The target is a thioesterase superfamily protein from Oscillospiraceae, possibly a single domain of the full protein, and the binder is a nanobody.

Target sequence: MFKTKITVRYCEVDSMGVVHHSRYFPWFEVGRTEFFKTSGMSYREVEENDVLLPLLDCYCKFIKGAKYQDDVWIEVNLKKLGVAKCVFEYNVIRDDGELLATGYTTHGFTDRKFKPLNLLKKYPEIYACIKNLQSFNNEA

Starting nanobody: QVQLVESGGGLVQAGGSLRLSCAASGFTFSRRVMYWYRQAPGKEREWVAAILRNGDTAEYADSVKGRFTISRDNAKNTVYLQMNSLKPEDTAVYYCYVINGGKYWGQGTQVTVSA

Backbone model:
């Protein structure tokens, strides 16, 4: 599974030294953004081609808290790819192997006016790049 | 520096076959989708096929489905286009293409299909 390292920062924790639950979605975004680059296109490059990936829904299950100075790994995979939407899945794992959180995000494919589009039919080049993310584990 | 060099074009009669090759360098070939495009005289460049990094998944334009097969050899950094049942409408310059933080094209190879 693709992974990205984050060290928990002081501004991310509450007065008890535990990471506020809202910080896990920005961590998912960091992992997703780095994972997406392995397609050969960045999020920015996709948007420059008039394709947006708006968030449709998200989910996070909080299992165990992260603390200031913890090193955590954000694992990311493309769980599902359709012609109109895709689903990324996530694990947050502390450096000692403890599973801290799991989740997913669902994204639509739209034009710049947020009108849904069929990515395979309209932008087969971009669809191929996104589908290429599903093959990542074959290199590991 | 990304380089893409196509070869294997030529003149062929309708119903015939050709195999194009594209030698790639200057990027991690095994991680990238590779593409073939073509441009007929007086027309815009059009997408023909794409192959994902492991070679097991390919996508094709409707106009070539069932006749063309894209493949790759990651050990040789080479992508191929097997073109069967060629038609005069397939006459074009064929380009190898990759997206690698930018868009990169080969010089092209001419395919001419005579009636």
């Amino acid at each position: 599974m693709f992974k990205t390292k984050i060290t928990v920062r002081y501004c991310e924790v509450d007065s008890m030294g535990v990471v506020h639950h809202s910080r896990y979605f920005p961590w998912f975004e960091v992992g997703r953004t780095e994972f997406f680059k392995t397609s050969g296109m960045s999020y920015r490059e996709v948007e420059e081609n008039d394709v947006l990936l708006p968030l449709l829904d998200c989910y996070c299950k909080f299992i165990k808290g992260a603390k200031y100075q913890d090193d955590v790994w954000i694992e990311v995979n493309l769980k599902k790819l359709g012609v109109a939407k895709c689903v990324f899945e996530y694990n947050v794992i502390r450096d000692d192997g403890e599973l801290l959180a799991t989740g997913y995000t669902t994204h639509g494919f739209t034009d710049r006016k947020f009108k849904p589009l069929n990515l395979l039919k309209k932008y087969p080049e971009i669809y191929a790049c996104i589908k290429n993310l599903q093959s990542f584990n074959n290199e590991a | 520096q990304v380089q893409l060099v196509e070869s294997g074009g030529g003149l062929v009669q309708a119903g015939g076959s050709l195999r194009l090759s594209c030698a790639a360098s200057g990027f991690t070939f095994s991680r990238r989708v590779m593409y073939w495009y073509r441009q007929a005289p007086g027309k815009e460049r059009e997408w023909v096929a794409a192959i994902l990094r492991n070679g097991d998944t390919a996508e094709y334009a409707d106009s070539v489905k069932g006749r063309f097969t894209i493949s790759r050899d990651n050990a040789k950094n080479t992508v191929y286009l097997q073109m069967n049942s060629l038609k005069p409408e397939d006459t074009a310059v064929y380009y190898c293409y990759v997206i690698n933080g930018g868009k990169y094209w080969g010089q092209g190879t001419q395919v001419t299909v005579s009636a």

The site is mostly helical. It includes target residues P124, E125, A128, K131, N132 and S135, with F136 in the following loop, and a second patch around G40 and M41. Numbering is sequential along each chain and follows no antibody scheme.

All structures and effects on binding here come from a computer model, not from experiment. Each round is compared with the baseline, meaning the best design so far.

## Round 1: N54L

Binder N54, in CDR2, only grazes target S135. Replacing it with leucine is predicted to be strongly deleterious, and the model cannot place the variant with confidence. A hydrophobic side chain may suit this polar edge poorly, but such a light contact hardly explains the loss.

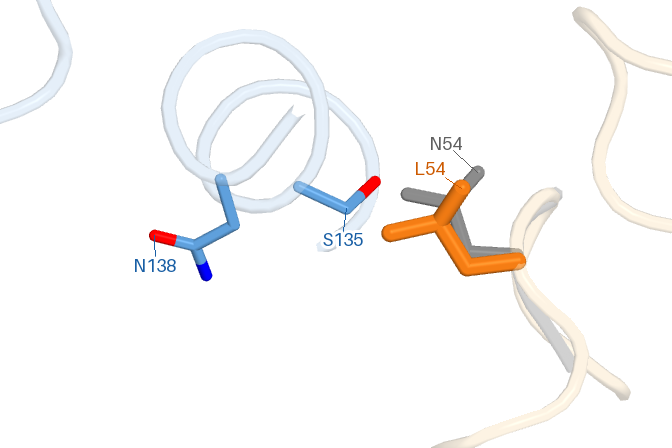
N54L near target S135 and N138, with the old side chain in gray, the new one in orange and target residues in blue. Only one of the repeated predictions is pictured each time, with dashes for its possible hydrogen bonds; the text follows the consensus of the predictions, so the two can differ.

## Round 2: N100R

In CDR3, N100 makes marginal contact with target G40. The prediction for arginine is strongly deleterious, with no reliable binding pose. Its length or charge could be hard to accommodate, though the contacts do not show why.

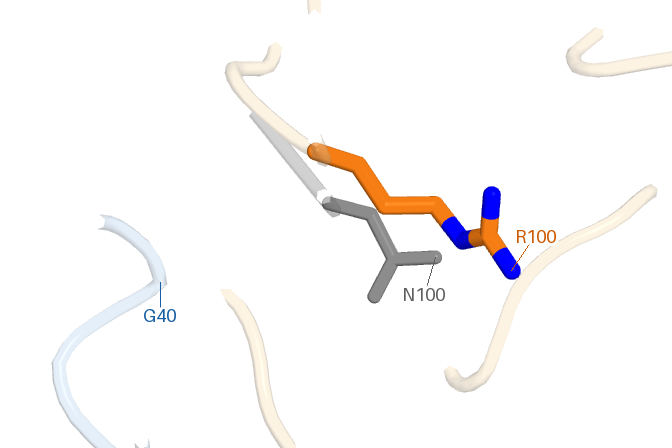
N100R beside target G40.

## Round 3: R53L

R53 in CDR2 lies against target N132, S135 and F136. It hydrogen-bonds to the backbone of S135, while its own backbone bonds to N132. Leucine here is predicted to be highly deleterious, leaving the docking uncertain. It lacks both the reach and the hydrogen-bond donors of the arginine side chain, which probably matter at this end of the helix.

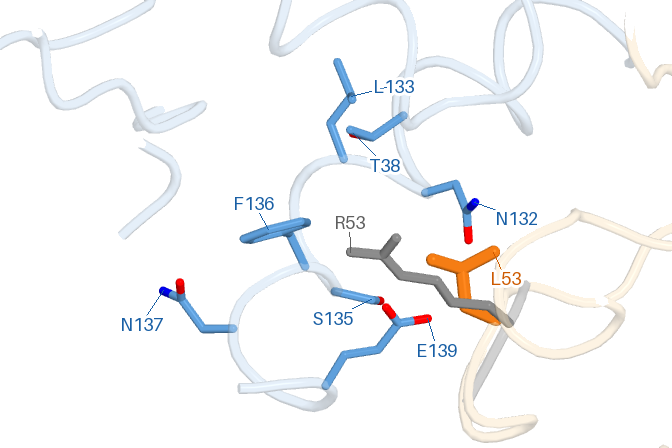
R53L laid onto the earlier design's pose, near target T38, N132, S135 and F136.

## Round 4: N54Q

This mutation lengthens N54, the light contact with target S135, while keeping its amide. It is predicted to be strongly deleterious and yields no dependable pose. Since glutamine and leucine both lose, polarity alone is not enough. Asparagine's size or backbone preferences may help shape the CDR2 turn.

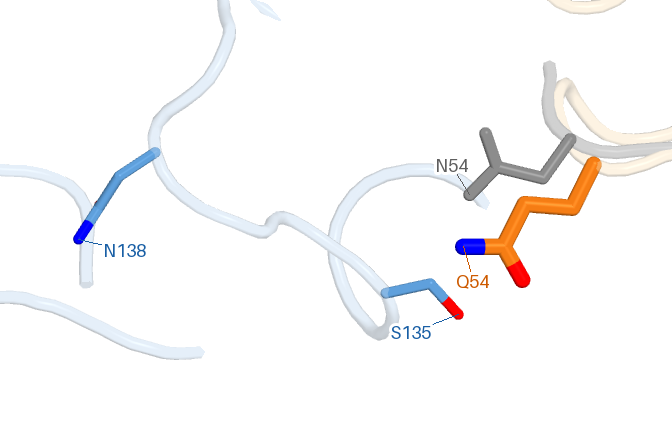
N54Q with target S135 and N138.

## Round 5: R31F and Y97D

R31 in CDR1 bonds through its backbone to target N132, and Y97 in CDR3 both packs against and hydrogen-bonds to target E125. Together, the mutations are predicted to be severely deleterious, and no convincing complex emerges. Aspartate would put a negative charge near E125, a plausible cause, but the two effects cannot be separated.

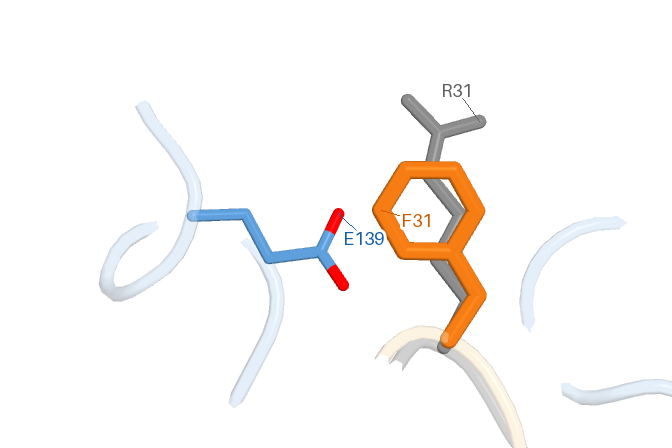
R31F laid onto the earlier design's pose, with target E139.

## Round 6: G101D

G101 in CDR3 brushes target G40 and E45. Aspartate is predicted to be neutral. It makes the same faint contacts, and binder G102 gains a backbone hydrogen bond to E45 without a clear benefit. The position seems peripheral enough to tolerate an acid, but the starting design remains the baseline.

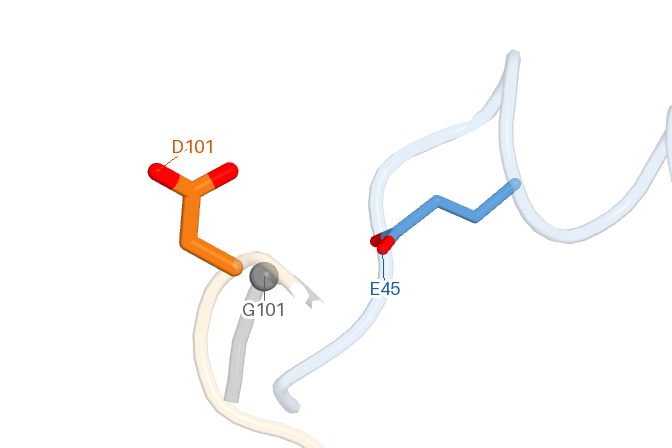
G101D next to target E45.

## Round 7: I99L

I99 in CDR3 rests on target M41 and E125. Swapping it for its isomer is predicted to be deleterious, and the pose becomes uncertain. Leucine is similarly hydrophobic but branches farther from the backbone, so shape probably matters here.

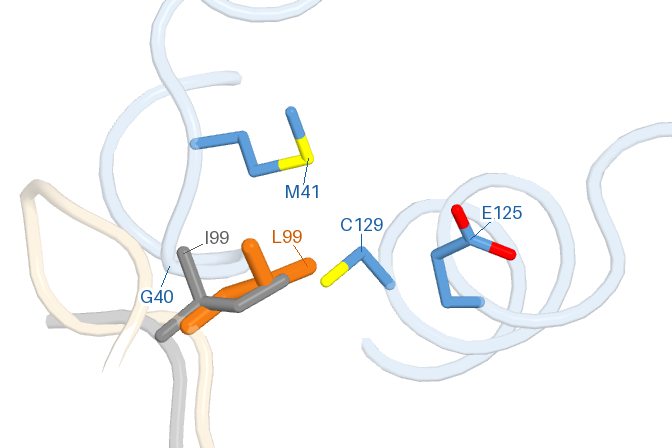
I99L among target G40, M41, E125 and C129.

## Round 8: A50F

A50 in CDR2 scarcely reaches target A128. Phenylalanine is predicted to be beneficial, and A50F enters the baseline. The ring packs against target L120, P124, Y127 and A128, and binder D62 gains a salt bridge to target K121. The likely reason is that the ring covers a hydrophobic patch that alanine is too small to use.

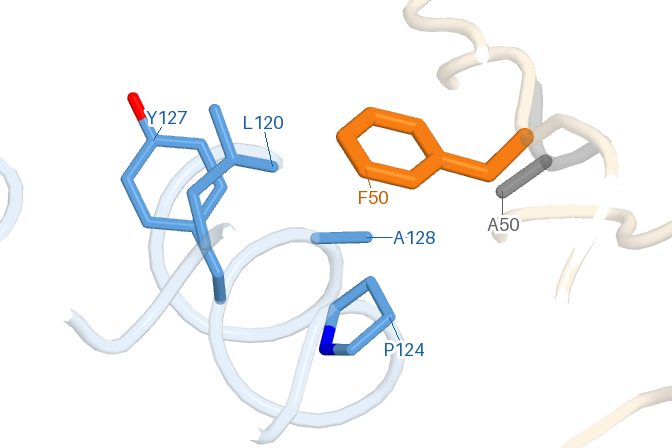
A50F with target L120, P124, Y127 and A128.

## Round 9: L52V

L52 in CDR2 sits against target A128, K131 and N132. Shortening it to valine gives a predicted benefit, so L52V is carried forward with A50F.

Valine contacts K131, N132 and S135. Meanwhile, binder R32 loses a hydrogen bond to the target T38 backbone, F50 leaves L120, and the D62 salt bridge disappears. A compact side chain may seat CDR2 better on the helix, although the contacts alone do not account for the gain.

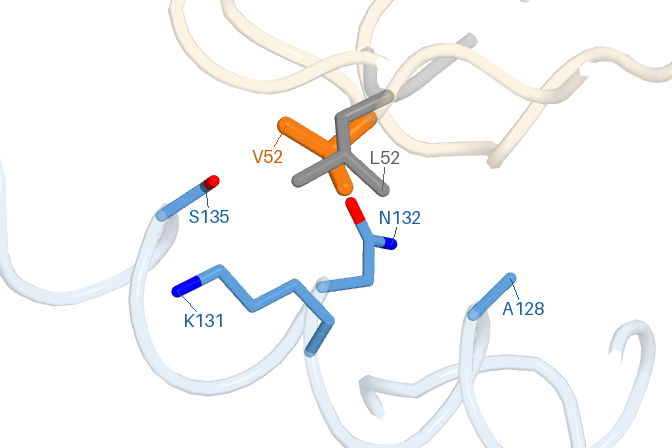
L52V with target A128, K131, N132 and S135.

## Round 10: V33I

V33 in CDR1 packs against target A128 and N132. Adding one carbon is predicted to be strongly deleterious. Isoleucine keeps those contacts and reaches target C129, and the D62 salt bridge returns. However, binder R31 loses its backbone bond to N132, R32 comes off target G40, and V52 comes off N132. The extra bulk appears to push neighboring residues away from the target.

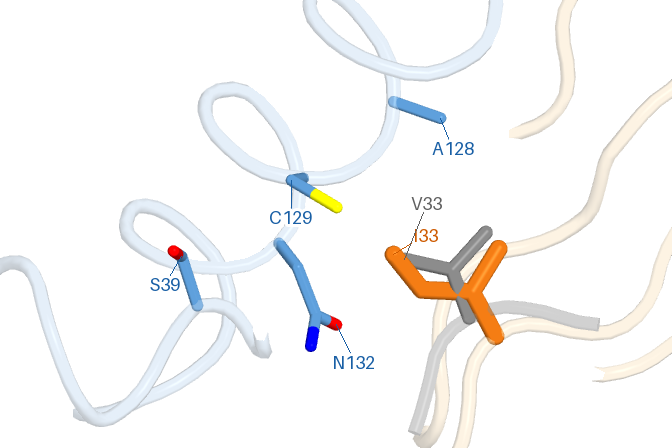
V33I among target S39, A128, C129 and N132.

## Round 11: R31E and I99F

R31 contributes its backbone bond to target N132, while I99 contacts target M41 and E125. The pair is predicted to be beneficial, and both join the baseline.

E31 keeps the backbone bond, and F99 packs against M41 and E45. Binder R53 gains a hydrogen bond to target S135, while binder E59 loses contact with target L120 and binder K103 loses a salt bridge to E125. A flat ring may fit the M41 surface better than either aliphatic side chain, but neither mutation is tested alone, so the credit stays with the pair.

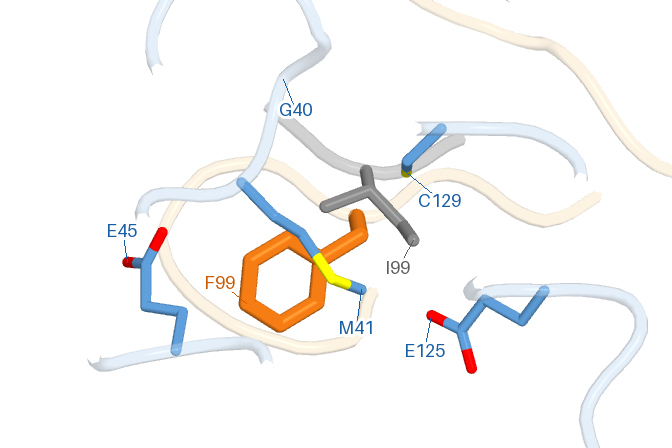
I99F with target G40, M41, E45, E125 and C129.

## Round 12: Y97F

Y97 still packs on target E125 and hydrogen-bonds to it. Removing its hydroxyl is predicted to be deleterious. F97 hardly meets E125, and binder R53 loses its packing against target S135. The hydroxyl probably holds the ring against the glutamate.

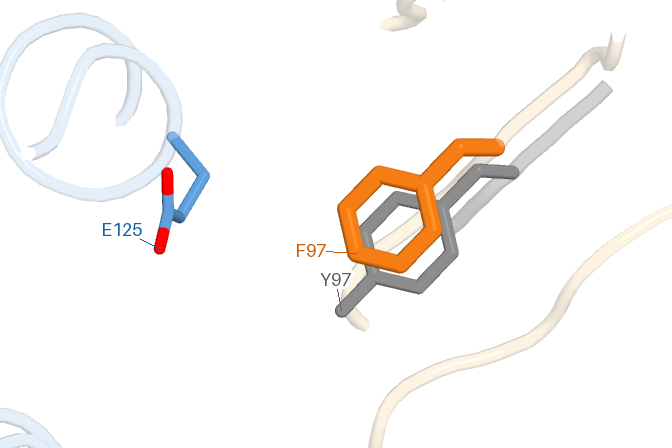
Y97F beside target E125.

## Round 13: Y97Q

Glutamine offers a different polar group in place of the tyrosine that bonds to target E125. The predicted effect is deleterious. Q97 makes no lasting target contact, and binder F99 shifts from E45 to E125. Binder R53 trades a hydrogen bond to S135 for one to N132, and N54 loses its packing on S135. Position 97 seems to need tyrosine's rigid reach as well as its donor group.

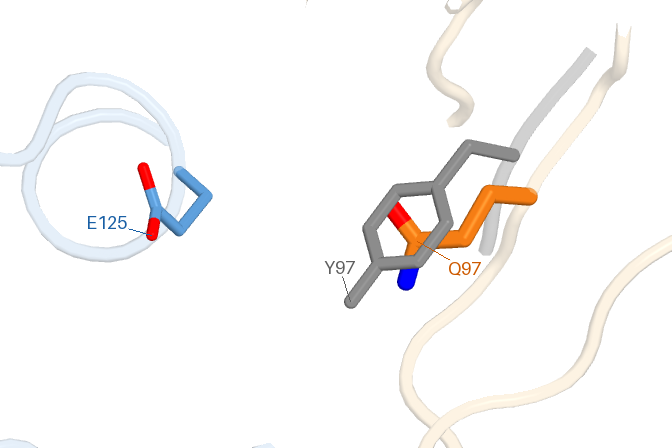
Y97Q beside target E125.

## Round 14: V52Q

In the baseline, V52 contacts target K131 and N132. Glutamine is predicted to be highly deleterious, with no trustworthy pose. A longer, polar side chain may be difficult to bury against the helix.

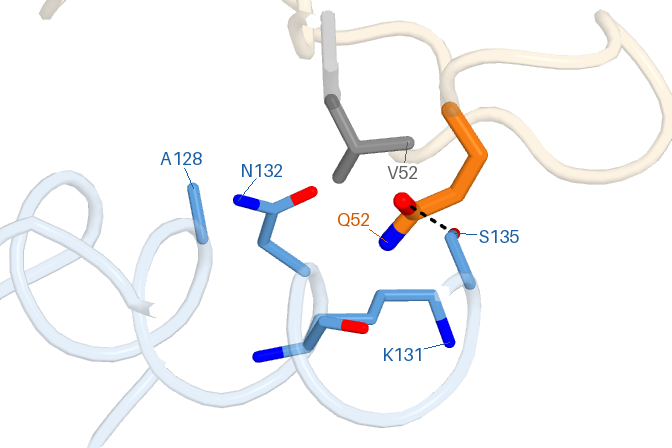
V52Q with target A128, K131, N132 and S135.

## Round 15: V52A

Alanine trims back the valine that lies against target K131 and N132. This is predicted to be deleterious. A52 only skims N132 and S135, and binder N54 gains a hydrogen bond to S135 as R53 loses one. Alanine likely leaves the space underfilled, making valine the best fit of the four residues compared here.

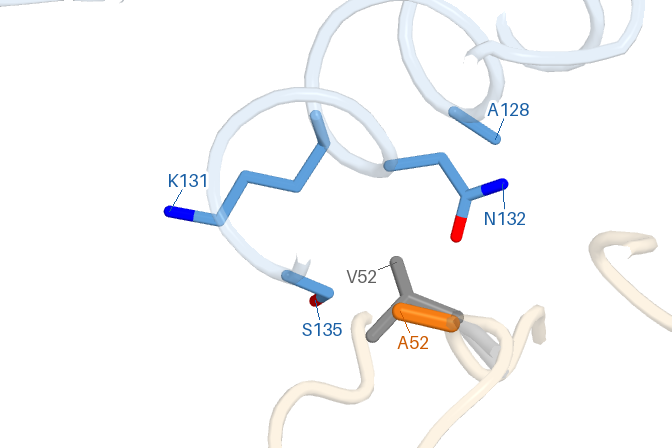
V52A with target A128, K131, N132 and S135.

## What the predictions favor

The best design is the round 11 baseline, carrying R31E, A50F, L52V and I99F. It has a confidently modelled interface and is predicted to bind far better than the start.

Final nanobody: QVQLVESGGGLVQAGGSLRLSCAASGFTFSERVMYWYRQAPGKEREWVAFIVRNGDTAEYADSVKGRFTISRDNAKNTVYLQMNSLKPEDTAVYYCYVFNGGKYWGQGTQVTVSA

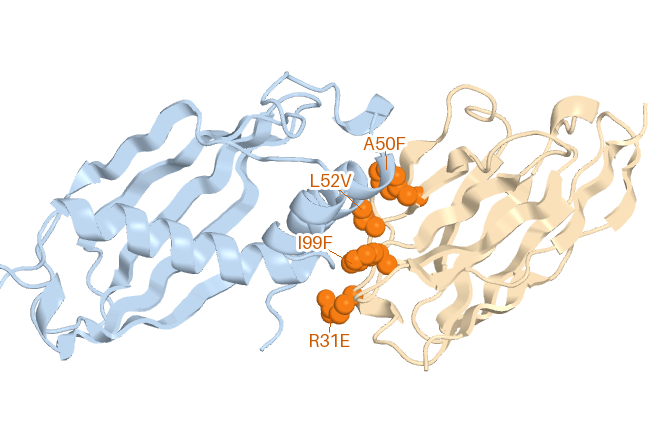
The final complex, with the target in pale blue, the binder in pale orange and the mutated side chains as orange spheres.

The predictions favor closely fitted hydrophobic groups along the target helix: an aromatic ring at binder position 50 against Y127 and A128, and valines at 33 and 52 beside N132. Phenylalanine at 99 covers target M41 and E45, though it is supported only together with E31.

Polar anchors flank this packing. Binder Y97 bonds to target E125, as does the untested Y35 through that residue's backbone. Binder R53 bonds to target T38, N132 and S135, and the backbone at 31 also holds N132. The model favors keeping these anchors and N54, while avoiding extra bulk at 33, a longer or smaller residue than valine at 52, leucine at 99 and arginine at 100.